# Mutating a minibinder against 7,8-dihydroneopterin aldolase

The starting design is a 93-residue helical minibinder that lays its first two helices against 7,8-dihydroneopterin aldolase, a folate biosynthesis enzyme, here from Acidimicrobiia.

Target: MTPDRLELRGLRFLARCGVPLEERRRPQPLEVDLDVHLDLGPAGRSDDVADTVDYGGVCSAAERAVTSAPAALLEHLAERVADAVLAADERIAEVVVGVRKLRPPVASHLASAGVRVYRVR

Starting binder: GGEKELEELILKLNRALTKIYFEFSDEEIEEVIEEIVEDMSDAGDEDDIEEIVELIKELKEMLEDGDGDDKEDFLEQLDYFEEQFEEFAEELQ

Predicted complex (target, then binder):
Amino acid sequence: MTPDRLELRGLRFLARCGVPLEERRRPQPLEVDLDVHLDLGPAGRSDDVADTVDYGGVCSAAERAVTSAPAALLEHLAERVADAVLAADERIAEVVVGVRKLRPPVASHLASAGVRVYRVR
Amino acid sequence: GGEKELEELILKLNRALTKIYFEFSDEEIEEVIEEIVEDMSDAGDEDDIEEIVELIKELKEMLEDGDGDDKEDFLEQLDYFEEQFEEFAEELQ
């Protein structure tokens, strides 16, 4: 497995996620980070856009996965995003997805609450 | 036809609203944006679209009263979306 990856950080969306009805109906600010693992050597040598992954398309796939329908669990959103990113380009070998609530609805003084998942082709 | 056009408008408006949401960090602006996004998720008929248009107008008034480096650009984008959603609503009648 190559350590090469495309890094996308701080993708922000308004989405519905939570078990309580109020949290499932009202959109809330979420943030997504992606590590998209593929061999970057070919593009590095050729300087040809055809040899790399379109990261704009990856961002759009993540957006659609997060905003298209409500979810109860962050784990489910992360799974949807991982599936969408892996489907975006066959050259992607692995994706690491972080999804976090930027305003977690808990009494504790907490900056964010999130999950991080690792999925391979 | 018309469903794909509405879906595209909703997607573009959602992106613009998200930028405004994070740029201004103002509770009243955030509440209006959250309401627009919620209504867009369930929009199906002319009345739903007209409600979205009214909320866009409310958001524009709030941005005009506020301070922000990018507010004129956001106001121009909201003018565009208001017009597009109004035209779409007229076609549905």

On binder helix 1, L11 and R15 meet the target's E63, while Y21 and F22 gather around its P29. On helix 2, binder E30 pairs with target R103, and E31, E34, V37 and E38 face the loop carrying target R26 and P27.

All structures and binding effects here are computed rather than measured, so they may be mistaken. Every mutation is in the binder, and each mutant is compared with the reference, the top-ranked design up to that point.

## 1. F22->D and E34->W

F22 rests against target R12, P29 and L102, while E34 forms a salt bridge with target R26 and leans on P27. Predicted affinity falls. D22 pairs with R12 but gives up the nonpolar contacts, and W34 covers R26 and P27 without a complementary charge. Binder Y21 also loses its hydrogen bond to target R103. Either mutation could be responsible.

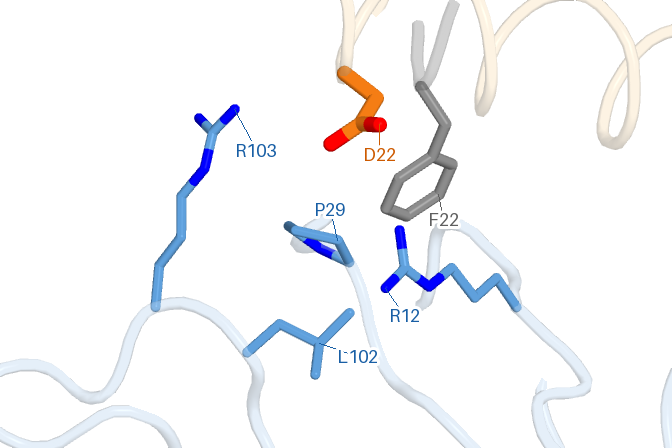
F22->D near target R12, P29, L102 and R103, with the old side chain gray, the new one orange and target residues blue. In every panel, a dashed line is a polar contact in that particular model; the discussion ignores those that don't recur across predictions.

## 2. Y21->I and F22->R

Both aromatics touch target P29, and Y21 also contacts target L14 and hydrogen-bonds to R103. The result is a large predicted loss. The mutant cannot be placed reliably, so its contacts are unknown. Plausibly, removing both rings while adding a positive charge near target R12 and R103 undermines this patch.

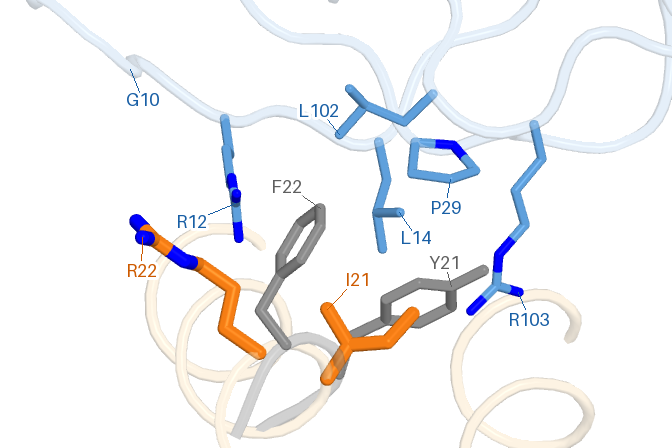
Y21->I and F22->R overlaid on the earlier pose, near target R12, L14, P29, L102 and R103.

## 3. R15->F and E35->L

R15 makes a salt bridge with target E63, and E35 only grazes target R26. The mutant ranks lower. F15 hardly reaches E63, L35 makes no lasting contact, and binder E31 and E38 lose their bonds to R26. The cost may come from either helix.

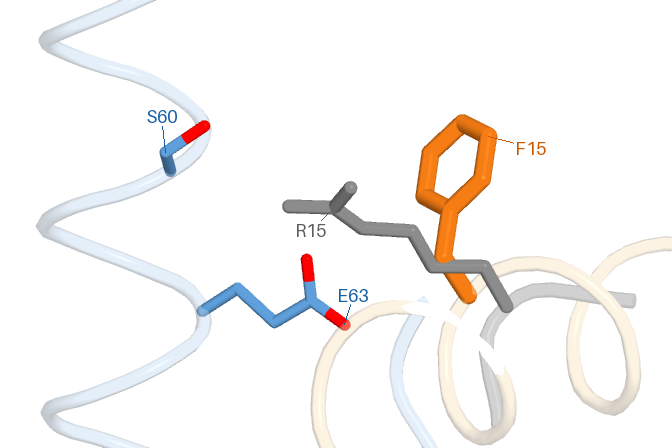
R15->F beside target S60 and E63.

## 4. K4->A

K4, early in helix 1, has no persistent contact with the target. Predicted affinity is essentially unchanged. Alanine makes none either, as expected outside the interface.

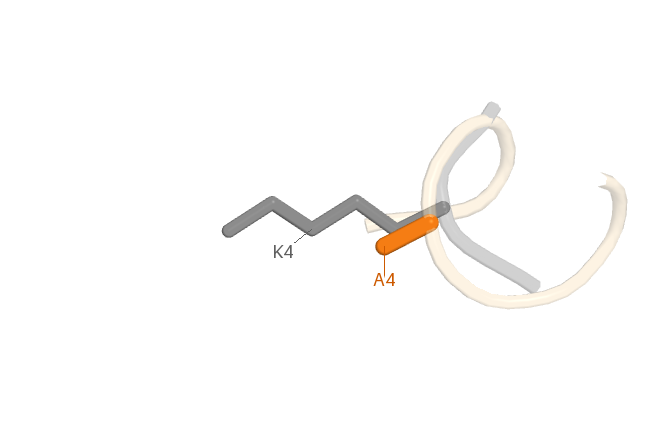
K4->A, with no target residue close enough to show.

## 5. E34->D and S41->N

E34 engages target R26 and P27, while S41 brushes target R16. This pair is predicted to weaken binding. D34 keeps the salt bridge and N41 only skims target R16 and T67, but binder E31 and E38 lose their bonds to R26. The shorter acid may reposition that arginine, although its effect is not isolated.

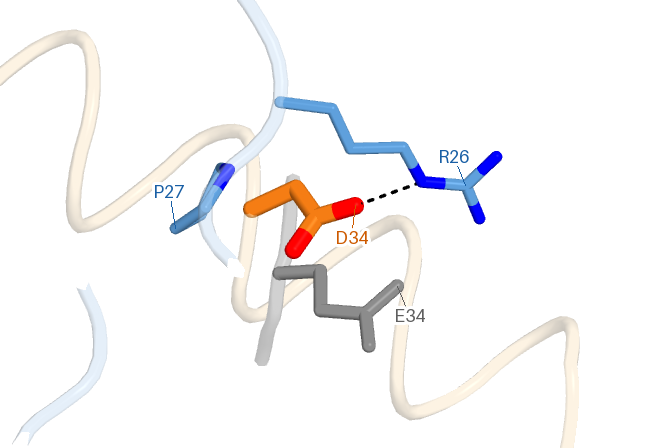
E34->D next to target R26 and P27.

## 6. R15->Q and E34->G

R15 and E34 form salt bridges with target E63 and R26, respectively. Changing both brings a predicted loss. Q15 still hydrogen-bonds to E63, while G34 has almost no contact, and binder E31 now pairs with R26. Glycine removes packing and tends to destabilize helices, which may contribute.

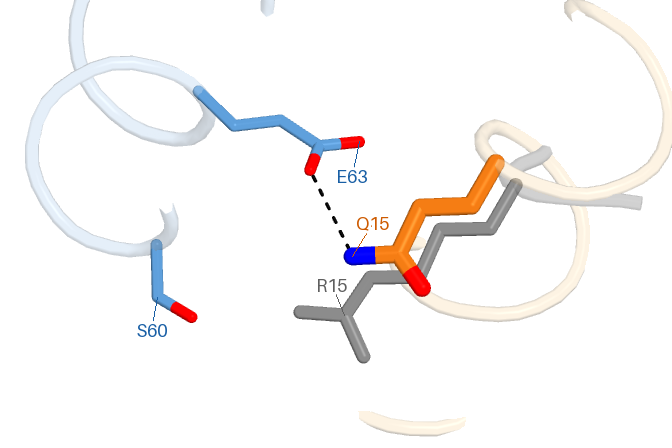
R15->Q facing target S60 and E63.

## 7. S25->Q and E38->V

S25 lies in a binder loop clear of the target, and E38 forms a salt bridge with target R26. Predicted affinity rises, and this mutant becomes the reference, with both mutations carried forward.

Q25 stays out of contact, while V38 nestles against target R16 and P27. Binder T18 now meets target R12, and S41 hydrogen-bonds to R16, although E31 loses its backbone bond to R26. Valine is the likelier contributor, since an exposed salt bridge can be worth less than covering a proline ring, but neither mutation is tested alone.

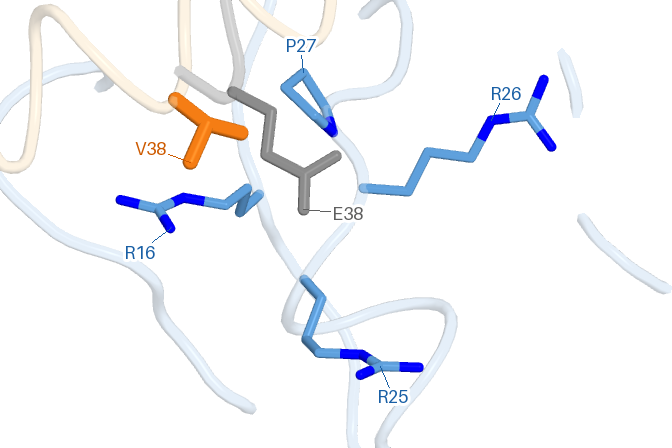
E38->V among target R16, R25, R26 and P27.

## 8. R15->Y and S41->T

In the new reference, R15 bonds to target S60 and E63, and S41 to target R16. The mutant ranks about level. Y15 only grazes E63, and T41 lightly touches target R16, T67 and S68. The lost polar bonds seem dispensable, unless the two mutations offset each other.

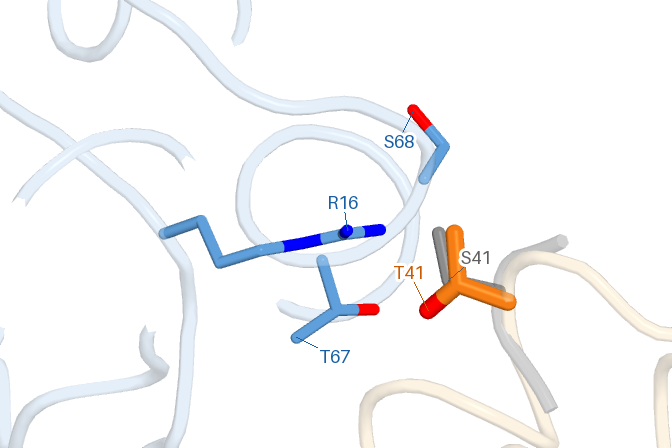
S41->T near target R16, T67 and S68.

## 9. S41->Q

The S41 hydroxyl hydrogen-bonds to target R16. Predicted binding holds steady. Glutamine keeps that bond and adds one to the backbone of target T67. Ordering a longer, flexible side chain may cancel the benefit.

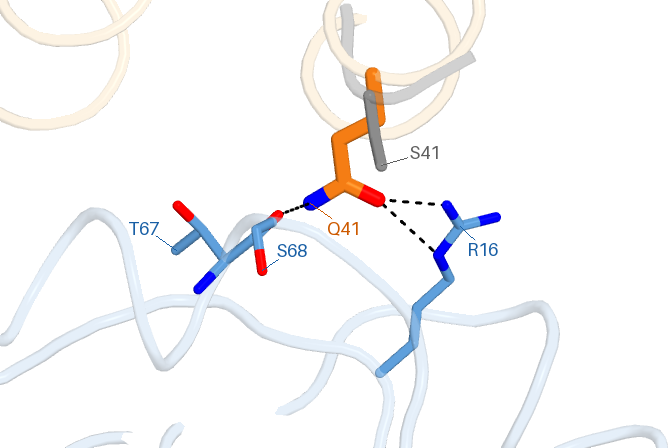
S41->Q with target R16, T67 and S68.

## 10. T18->A

T18, on helix 1, sits against target R12. Predicted affinity falls. Alanine scarcely reaches the target strand at R12, F13 and L14, and on helix 2, V37 loses contact with target L14 and V38 with target R16. This single mutation suggests that threonine fills space that helps seat both helices.

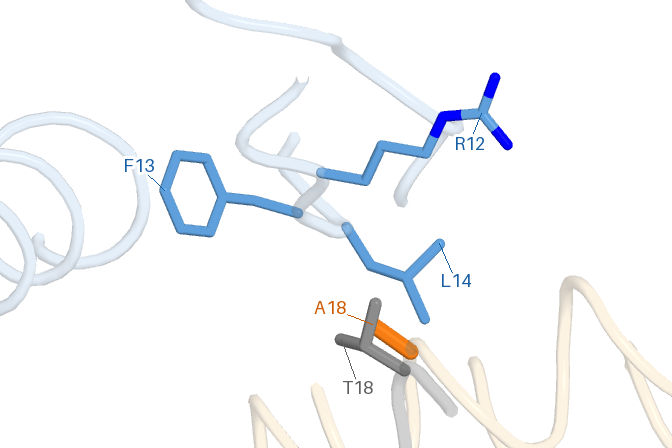
T18->A opposite target R12, F13 and L14.

## 11. Y21->D and E34->D

Y21 covers target L14 and P29 and bonds to R103, while E34 lies along target R26 and P27. The mutant ranks lower. D21 pairs with R103 and D34 with R26, and binder N14 and T18 gain hydrogen bonds to the backbone of target L14. These apparently cannot replace the tyrosine's packing, though E34->D, also present in mutant 5, may share the blame.

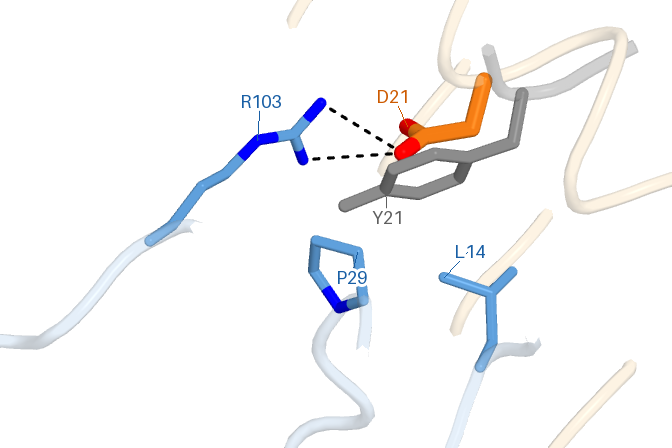
Y21->D beside target L14, P29 and R103.

## 12. E34->N

E34 contacts target P27 and supplies a salt bridge to R26. There is no clear predicted change. N34 retains the P27 contact, and binder E31 takes over the pairing with R26. Position 34 evidently need not be charged, perhaps because a neighbor can substitute.

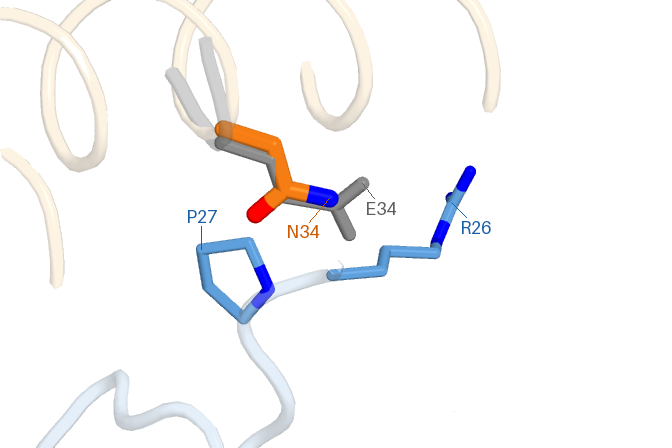
E34->N alongside target R26 and P27.

## 13. V37->L

V37 touches target L14 and P27. Predicted affinity stays about the same. Leucine reaches both, while nearby contacts shuffle: binder V38 trades target R16 for R26, and binder T18 and E34 lose some packing. The extra bulk seems tolerated without improving the fit.

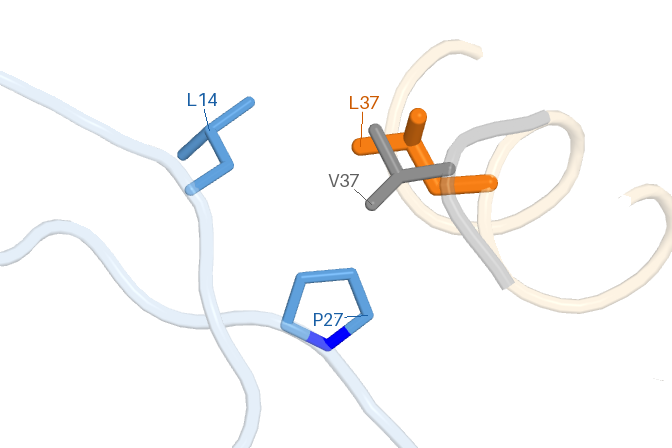
V37->L against target L14 and P27.

## 14. N14->D and V38->I

Binder N14 skims target E63 and T67, and V38 contacts target R16 and P27. The ranking hardly moves. I38 keeps P27 and swaps R16 for R26. D14 puts a negative charge near E63, and binder L11 loses its contacts with that target helix. The contacts do not explain why this carries no net penalty.

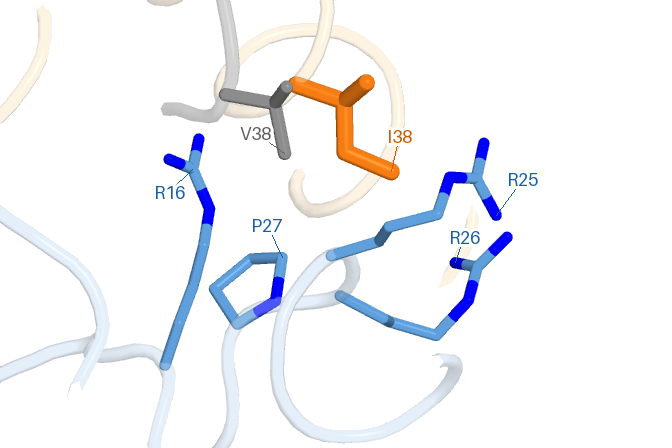
V38->I near target R16, R25, R26 and P27.

## 15. K4->A and E61->K

Neither K4 nor E61, on helix 3, engages the target. The prediction shows neither gain nor loss. Both replacements remain outside the interface, which probably explains why even a charge reversal matters little.

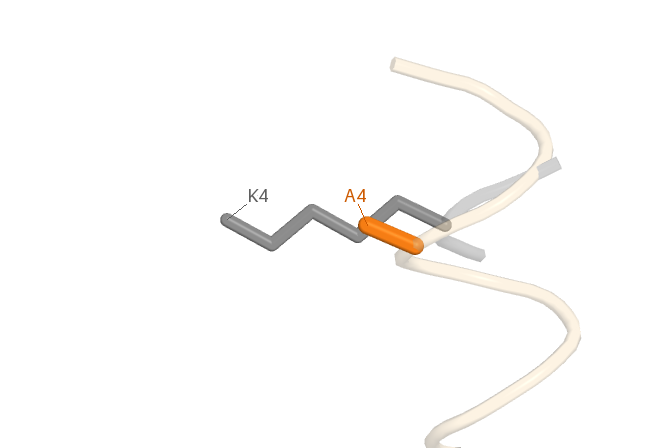
K4->A, shown without target residues because none is nearby.

## 16. F22->L

The F22 ring spans target R12, P29 and L102. The outcome is a large predicted gain, and this mutant becomes the reference.

L22 keeps only P29. However, binder N14 and T18 now hydrogen-bond to the backbone of target L14, and T18 also meets target F13, while binder V38 loses R16. A smaller hydrophobic residue may let helix 1 settle against the strand. The same backbone bonds appear in mutant 11, which ranks lower, so they probably help only when the nonpolar packing around P29 survives.

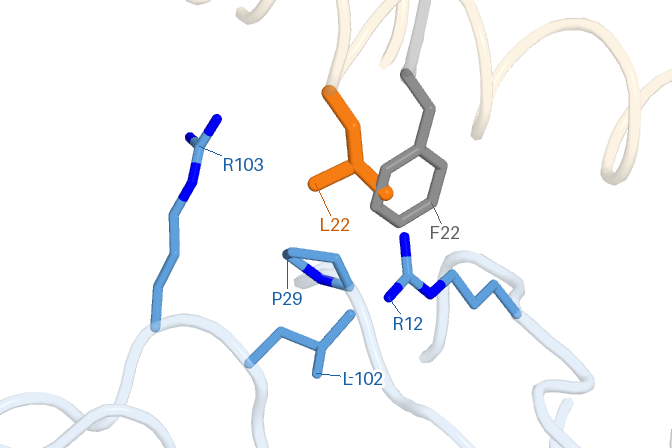
F22->L among target R12, P29, L102 and R103.

## 17. G44->Q

G44 sits in the loop after helix 2, without stable target contact. Predicted affinity is about equal. Glutamine finds no partner either, so the added side chain seems irrelevant to the interface.

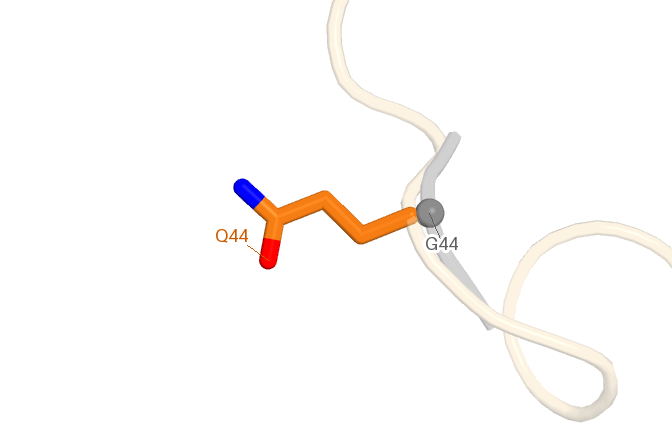
G44->Q, with no target residue in drawing range.

## 18. A43->G

A43, in the same loop, also stays clear of the target. The mutant ranks alongside the reference. Glycine makes no contact, and any added flexibility appears harmless.

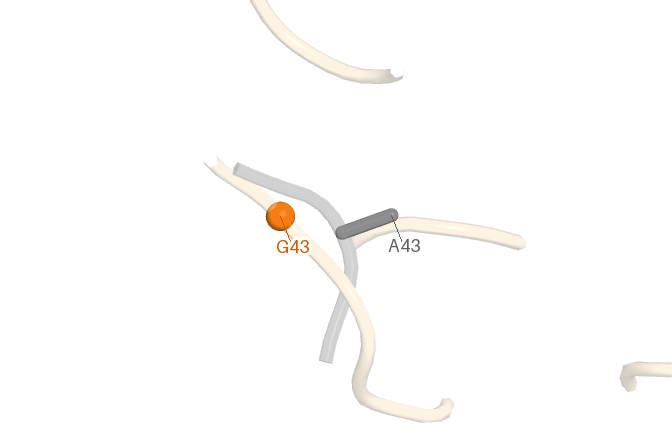
A43->G, with no target residue nearby to draw.

## What this target wants

The best design is mutant 16, carrying F22->L, S25->Q and E38->V. It ranks far above the start, with a confidently predicted interface.

Final binder: GGEKELEELILKLNRALTKIYLEFQDEEIEEVIEEIVVDMSDAGDEDDIEEIVELIKELKEMLEDGDGDDKEDFLEQLDYFEEQFEEFAEELQ

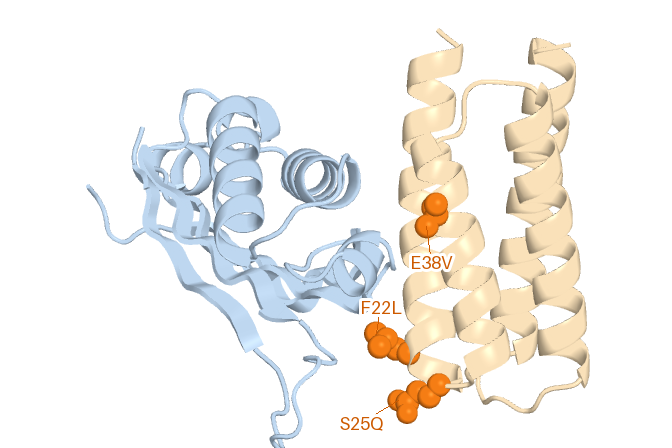
The final complex, with the target pale blue, the binder pale orange and side chains that differ from the start as orange spheres.

The predictions favor moderately sized nonpolar side chains around the target's L14, P27 and P29. Leucine at binder position 22 is the clearest preference, supported by Y21, valine or leucine at 37, and valine or probably isoleucine at 38. Threonine at 18 is favored over alanine and, with binder N14, bonds to the target's strand backbone.

The surrounding polar contacts look more flexible. Binder R15 pairs with target E63, E30 with R103 and E34 with R26, but asparagine serves at 34, and serine or glutamine suits position 41 opposite target R16. The untested L11 and E30 are reasonable to keep, while mutations away from the interface offer no predicted benefit by themselves.

Avoid shrinking T18 and, on the evidence of paired mutants, placing charges at 21 or 22 or using glycine, tryptophan or aspartate at 34. Although this surface is rich in arginine, the predictions favor a close nonpolar fit over additional acidic residues.